The binding site on this Cucurbitaceae protein, the late embryogenesis abundant protein LEA-2 subgroup domain-containing protein, poses a problem of mixed chemistry. It centres on a helix whose alanines, leucines and valines sit among polar and charged residues. A binder has to shield the greasy side chains from water without burying their polar neighbours unpaired.

Target sequence: MTMTRKLKFQVNNANLTQFNLTDDSQLLFQLSLNMTVKNPNRGFGVFFDSIEVAVLYQGIKFSNVSLSPFYQGQEGKSSLNFRFDGQQLMNLDAKQLAVFTLEQLVDIFSIKVELRLHMRVKIGFIRIKLNPKVRCGLNLPLISHERSLFRFRIIGCFVTY

Starting 88-residue minibinder: NDEEEAQRLYRKFRKVAKKFRKAYRKLRKKNPDAELLFKLQYDDDGDRVLVFAKPFVDDDDEEAGKILREMQRLFKKLEKLFKKLRRA

The predicted pose of the binder on its target:
Amino acid sequence: MTMTRKLKFQVNNANLTQFNLTDDSQLLFQLSLNMTVKNPNRGFGVFFDSIEVAVLYQGIKFSNVSLSPFYQGQEGKSSLNFRFDGQQLMNLDAKQLAVFTLEQLVDIFSIKVELRLHMRVKIGFIRIKLNPKVRCGLNLPLISHERSLFRFRIIGCFVTY
Amino acid sequence: NDEEEAQRLYRKFRKVAKKFRKAYRKLRKKNPDAELLFKLQYDDDGDRVLVFAKPFVDDDDEEAGKILREMQRLFKKLEKLFKKLRRA
């Protein structure tokens, strides 16, 4: 029994339409993400029992969502859509506030996405539990600008089992 | 204390950033097609560093030239203050 190829995660698109700190230290945010998860293996399918997706700014989680369970057959590919919309108390120290101010000056923000998965791999009659973590770094322009000086950039996704 | 000094430096930094943004808006109002180029770089520690690239403006436009020189001066102040904040 061999798991020869890891799942592949890719951020296809990300739209940051609000990212602002109020004087009361409230982060106002609107972010949508589209990701692909691909099982490149021919010999098994994957039950995604739980996927928790968190978004972080400067190491501080500001929102999270969970997806409903789903199944992905062998060589399967799934498109995952996430929306993060709300406000969160975010106490940044002076160094972090300066970083925010610089990013706001250019309207591009460094945001990290972390996925925590609980999944079962079905190989014939055998089911194996795995709990991988996925971390993606993104440099996201604030889209509400009439003329953006920066384009969307994906830094990459990193999977640990 | 160190937190008080950091907050003081941040308040100065914020004021200079406001002036920079105001100058940029003034430049864009006079030259709507002027491109403002910023490069984001990372230092040896992986920390974000902003590098200002001078936008193109017509050499004959004295008003735009004055605004651009003001922006360059303000950006230099931002760099100094940011370095102090990182050490604090």

All structures and changes in binding here are computed, and none is measured. Mutations are always in the binder. Each mutant is built on and compared with the reference, the best design so far.

## Mutant 1

Q: Binder Q7 grazes target D93 and A94, D33 has no steady partner, and R48 forms a salt bridge with target E103. Is the Q7N, D33E, R48S mutant expected to keep, gain or lose binding?

A: It is expected to keep it. N7 grazes target A94, E33 stays free, and S48 hydrogen-bonds to target E103, so the salt bridge seems dispensable.

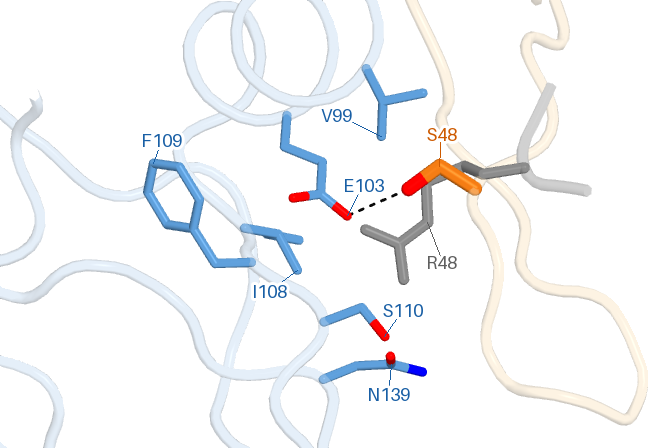
R48S near target E103, with the old side chain gray, the new one orange and target residues blue. The close-ups each come from a single predicted structure, whose polar contacts are dashed; the discussion ignores those that don't recur across predictions.

## Mutant 2

Q: Binder R21 brushes target Q104 and L105, R28 brushes target R147, and L50 rests on target L102. Are R21M, R28F and L50M harmful or helpful to the predicted complex?

A: Very harmful. No reliable pose emerges, so contacts cannot identify the mutation responsible.

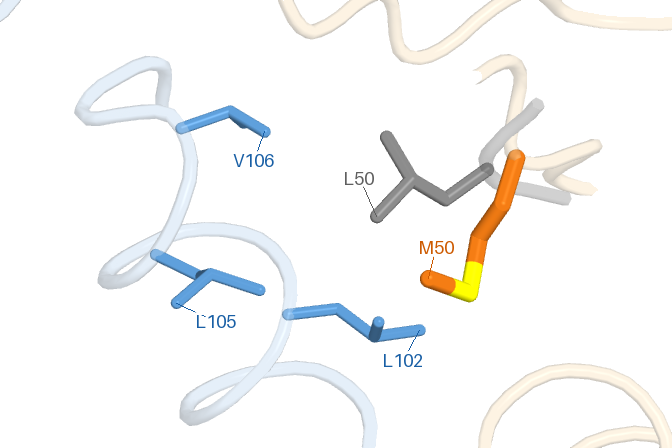
L50M beside target L102, L105 and V106.

## Mutant 3

Q: Binder F82, in helix 2, covers target A98, V99 and L102. Does F82M leave predicted binding better or worse?

A: Neither; it looks about equal. M82 covers the same residues, though binder L40 loses target V106. A long, flexible hydrophobic chain can apparently replace the ring.

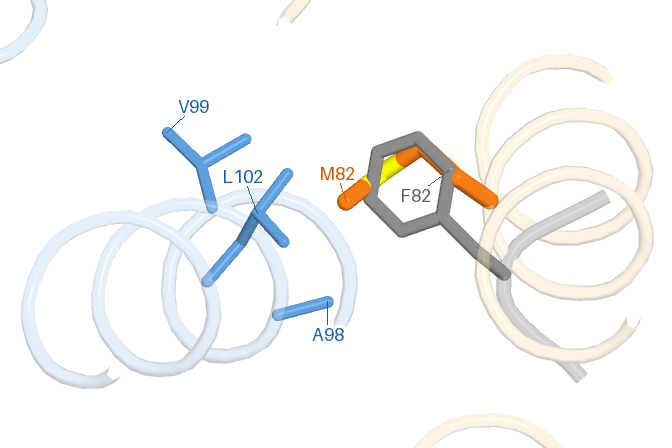
F82M beside target A98, V99 and L102.

## Mutant 4

Q: Binder Y10, in helix 1, lies against target A94, L97 and A98 and hydrogen-bonds to T101. Does Y10V give the target a stronger predicted partner?

A: No, a far weaker one, with no trustworthy pose. Valine is probably too short to cover the patch that the ring spans.

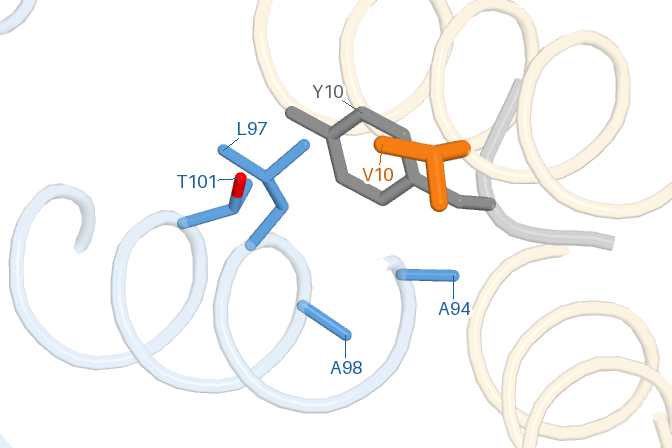
Y10V with target A94, L97, A98 and T101.

## Mutant 5

Q: Binder D33 is free, L50 touches target L102, and F82 covers target A98, V99 and L102. Could D33E, L50Q and F82I weaken the predicted interaction?

A: Yes, they likely do. E33 brushes target R147, Q50 disengages, and I82 keeps its partners. The binder shifts, gaining target L105 and L149 but losing links to K95, E103 and V106. Two smaller hydrophobic surfaces around target L102 may together be the cost.

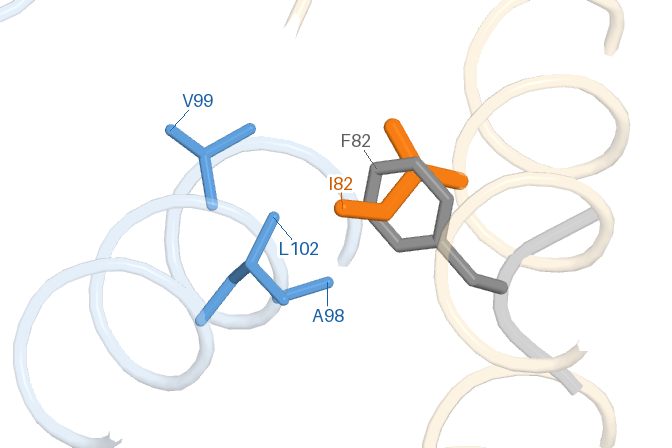
F82I beside target A98, V99 and L102.

## Mutant 6

Q: Binder R14 pairs with target D23, L40 rests on target V106 and I108, and F82 covers the target helix. Would R14S, L40Y and F82V be a predicted gain or loss?

A: A large loss, with no dependable pose. A missing charge, a bulkier strand residue or a shortened side chain at 82 could each contribute.

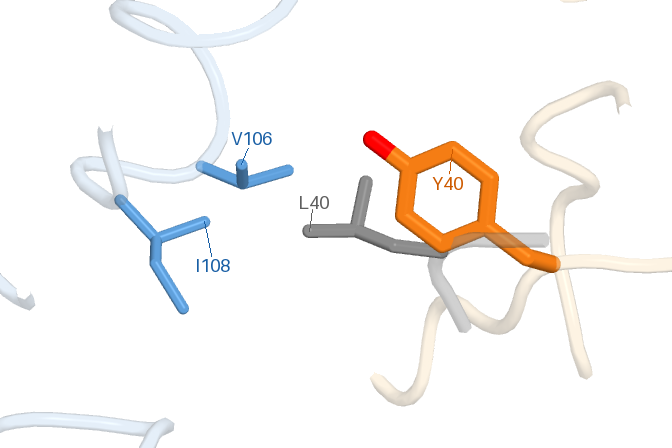
L40Y laid onto the reference pose, near target V106 and I108.

## Mutant 7

Q: Binder Y24 grazes target L149, L50 touches target L102, and L85 meets target A94 and A98. Should Y24F, L50Q and L85R be expected to keep, gain or lose binding?

A: They are expected to keep it. Q50 and R85 have no steady partners, but in a shifted pose F24 settles on target L149, binder R21 reaches target L105, and binder Y42 engages target E103 and S110. These gains may offset the losses.

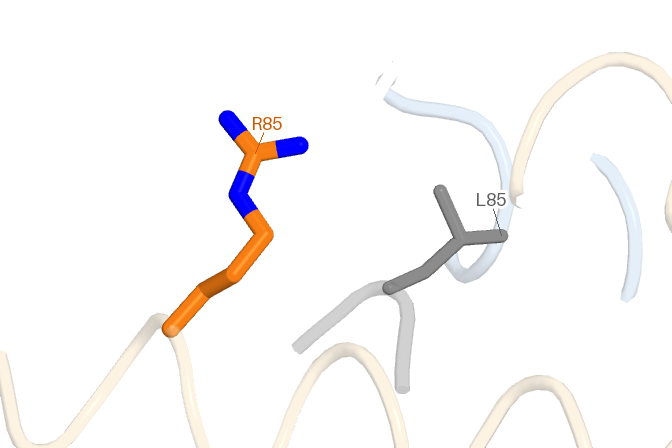
L85R, with the old binder laid onto the new pose and no target residue close enough to draw.

## Mutant 8

Q: Binder F38, in strand 1, leans on target V106. Is F38I predicted to harm or help?

A: Neither; it is roughly neutral. I38 keeps that contact, and binder R21 gains a hydrogen bond to the target's Q104 backbone. A ring seems unnecessary here.

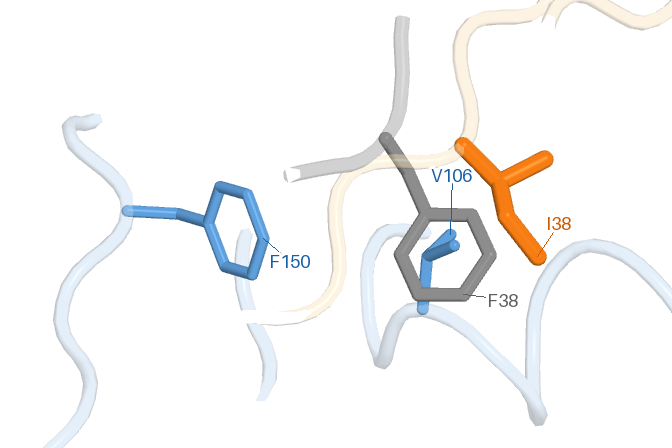
F38I near target V106 and F150.

## Mutant 9

Q: Binder R21 brushes target Q104 and L105, L85 meets target A94 and A98, and A88 makes a backbone hydrogen bond to target K95. Do R21K, L85H and A88L leave predicted binding better or worse?

A: Far worse. Without a credible pose, the cause remains unclear.

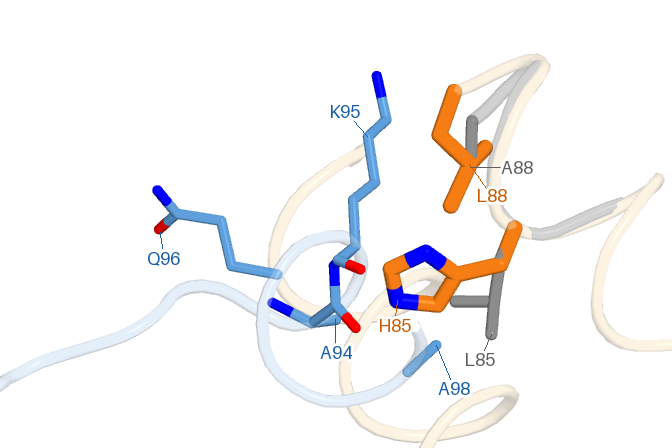
L85H and A88L laid onto the reference pose, near target A94, K95, Q96 and A98.

## Mutant 10

Q: Binder Y10 spans target A94, L97, A98 and T101, Y24 grazes target L149, and L85 meets target A94 and A98. Do Y10F, Y24L and L85I make a stronger predicted partner?

A: No, an equivalent one. F10 retains target L97 and A98, L24 grazes target L105 and L149, and I85 adds target K95. Set beside Y10V, this suggests that the ring matters more than its hydroxyl.

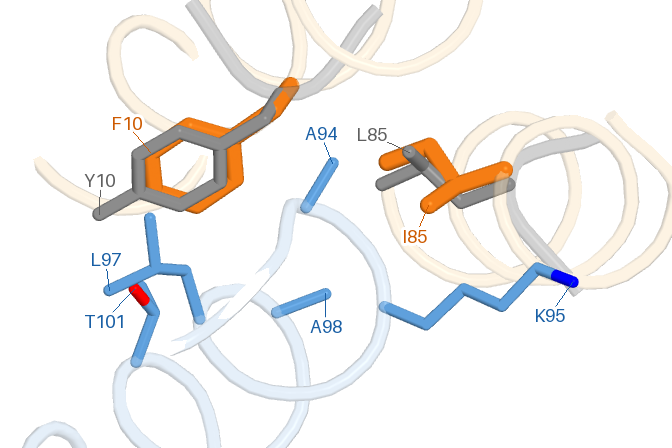
Y10F and L85I with target A94, K95, L97, A98 and T101.

## Mutant 11

Q: Binder R21 brushes target Q104 and L105, Y24 grazes target L149, and L40 rests on target V106 and I108. Could R21L, Y24F and L40V weaken the predicted interaction?

A: Yes, greatly, and no convincing pose remains. Y24F is tolerated in mutant 7, so suspicion falls on the other two. Every R21 replacement accompanies a large predicted loss, though none is tested alone.

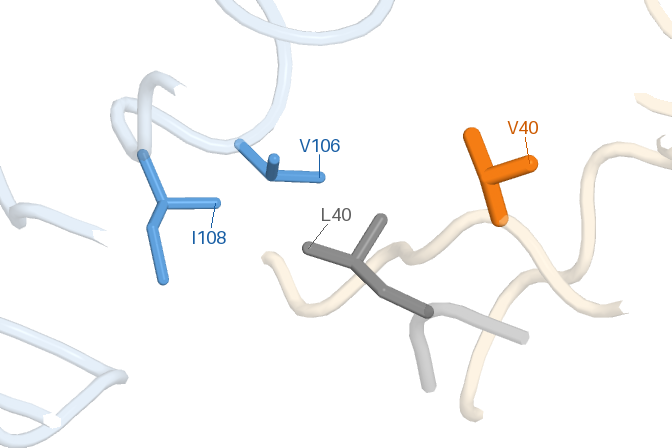
L40V laid onto the reference pose, near target V106 and I108.

## Mutant 12

Q: Binder R28, in helix 1, only skims target R147. Would R28P be a predicted gain or loss?

A: Neither one. P28 has no steady partner, while binder R21 gains target L105 and binder L40 loses target V106. Proline disrupts helices, but this position is probably too peripheral to matter much.

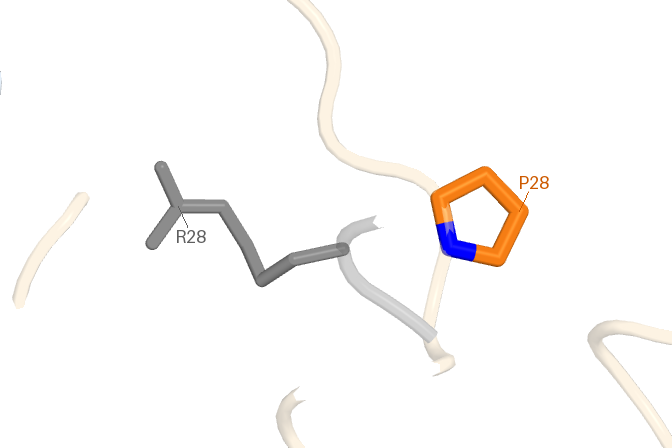
R28P, with the old binder laid onto the new pose and no target residue within drawing range.

## Mutant 13

Q: Binder R14 pairs with target D23, R28 skims target R147, and L85 meets target A94 and A98. Are R14K, R28Q and L85M expected to keep, gain or lose binding?

A: They are expected to keep it. K14 and Q28 are free, and M85 grazes target A94, K95 and A98. The shifted pose lacks the salt bridges to target D23 and E103, suggesting that neither is essential.

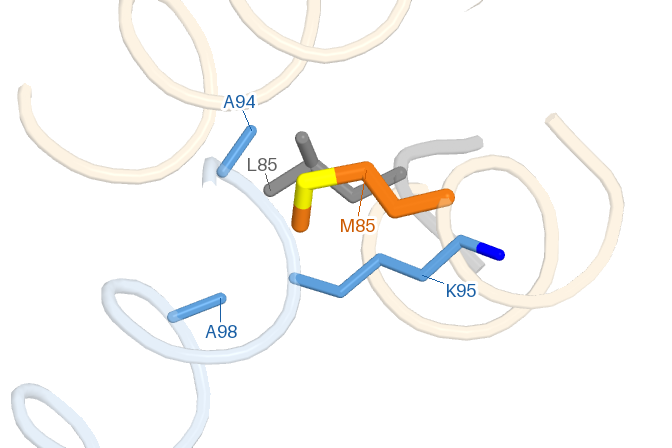
L85M near target A94, K95 and A98.

## Mutant 14

Q: Binder L40 rests on target V106 and I108, L50 touches target L102, and the A88 backbone bonds to target K95. Are L40Q, L50Y and A88L predicted to harm or help?

A: They are roughly neutral. The pose moves, Q40 only grazes target I108 and N139, and L88 is free. Y50 covers target L102 and V106, perhaps making up for the lost leucine at 40.

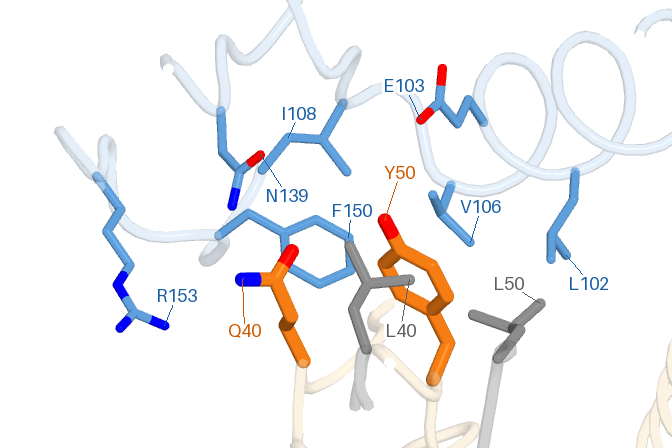
L40Q and L50Y near target L102, E103, V106, I108 and N139.

## Mutant 15

Q: Binder Q7 grazes target D93 and A94, L40 rests on target V106 and I108, and R86 skims target K95. Do Q7L, L40I and R86V leave predicted binding better or worse?

A: Better, and all three enter the reference. L7 grazes target A94, I40 grazes target V99, and V86 lies against target K95. The binder shifts, bringing its R21, L36 and F38 onto target L105, V106 and L102 respectively, while its R48 and A88 lose their polar links. Broader hydrophobic cover, or removing a positive charge near target K95, may help, but no mutation is isolated.

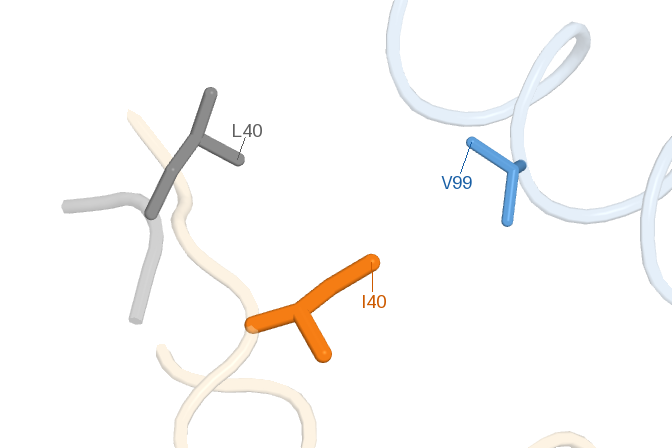
L40I near target V99, with the old binder laid onto the new pose.

## Mutant 16

Q: Binder Y10 spans target A94, L97, A98 and T101, F13 covers target A98, T101 and L102, and F82 covers target A98, V99 and L102. Do Y10W, F13Y and F82W make a stronger predicted partner?

A: No, a far weaker one. W10 adds a hydrogen bond to the target's L97 backbone, but Y13 keeps only target T101, and W82 loses target L102. Binder L85 and V86 also lose contacts. The enlarged rings probably crowd one another around target A98.

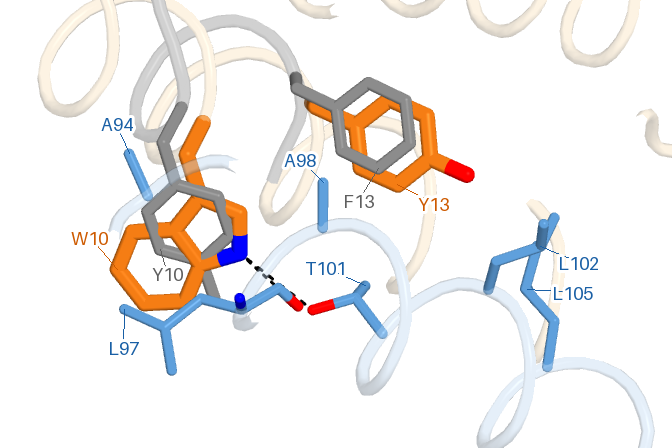
Y10W and F13Y with target A94, L97, A98, T101, L102 and L105.

## Mutant 17

Q: Binder L85 now rests only on target A94. Could L85I weaken the predicted interaction?

A: Unlikely; it is predicted to strengthen it, and joins the reference. I85 adds target K95, which binder V86 releases, while binder L7 and E3 engage target A94, the latter through a hydrogen bond to its backbone. The branched side chain may seat this end better. Mutant 10 includes L85I without a predicted gain, so context seems to matter.

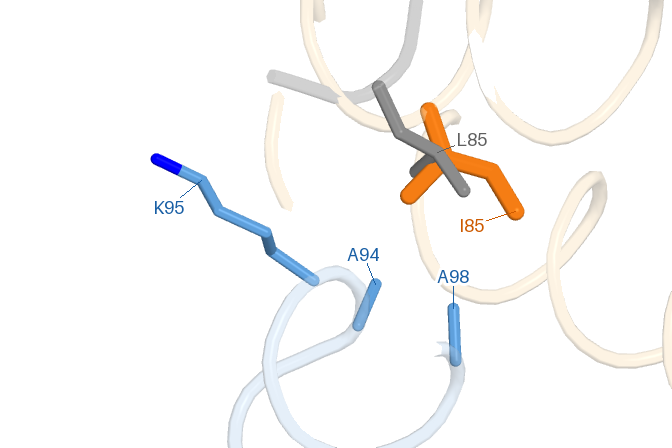
L85I beside target A94, K95 and A98.

## Mutant 18

Q: Binder F38 covers target L102, E103 and V106, while D47 and R48, in strand 2, have no steady partners. Would F38I, D47E and R48P be a predicted gain or loss?

A: A gain, and all three are kept. I38 meets target L105 and V106, while E47 and P48 stay free. Binder I40 settles on target V99 and L102, and binder V86 regains target K95. The strands may now fit more snugly, but F38I alone is neutral in the earlier reference, so credit cannot be assigned.

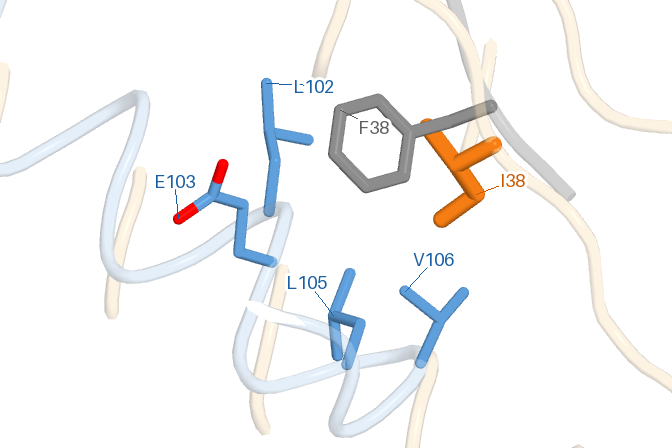
F38I beside target L102, E103, L105 and V106.

## What this target wants

Mutant 18 is the best design overall, carrying Q7L, F38I, L40I, D47E, R48P, L85I and R86V. It is predicted to bind far better than the starting design, with a confidently modelled interface.

Final sequence: NDEEEALRLYRKFRKVAKKFRKAYRKLRKKNPDAELLIKIQYDDDGEPVLVFAKPFVDDDDEEAGKILREMQRLFKKLEKLFKKIVRA

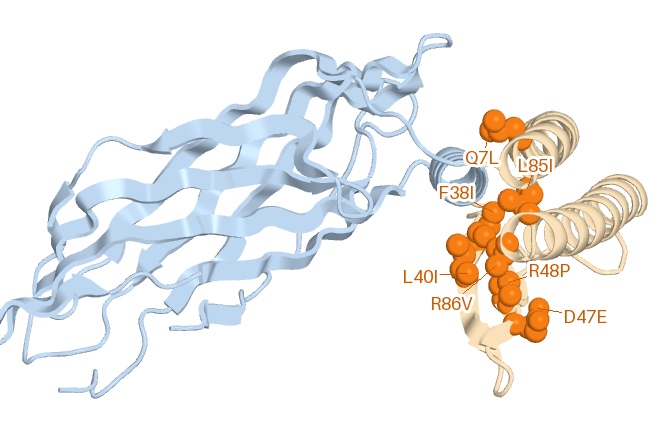
The final complex, with the target pale blue, the binder pale orange and changed side chains as orange spheres.

The predictions favor close hydrophobic cover of the target helix from A94 to V106. Binder Y10, F13 and F82 carry the centre, around target A98 and L102. Position 10 appears to need a tyrosine or phenylalanine ring, while 82 also accepts methionine.

Aliphatic side chains suit the flanks: binder L7, I85 and V86 at target A94 and K95, and binder L36, I38, I40 and L50 along target V99, L102, L105 and V106. Binder A17 and F20 also cover target L105. Binder R21 looks worth keeping, since it ends up against target L105, hydrogen-bonded to the Q104 backbone and paired with D107. The starting salt bridges to target D23 and E103 appear optional.

The predictions disfavor valine at binder position 10 and enlarging all three central rings together. More tentatively, since the evidence comes from combined mutations, they disfavor replacing R21 or putting valine or isoleucine at 82.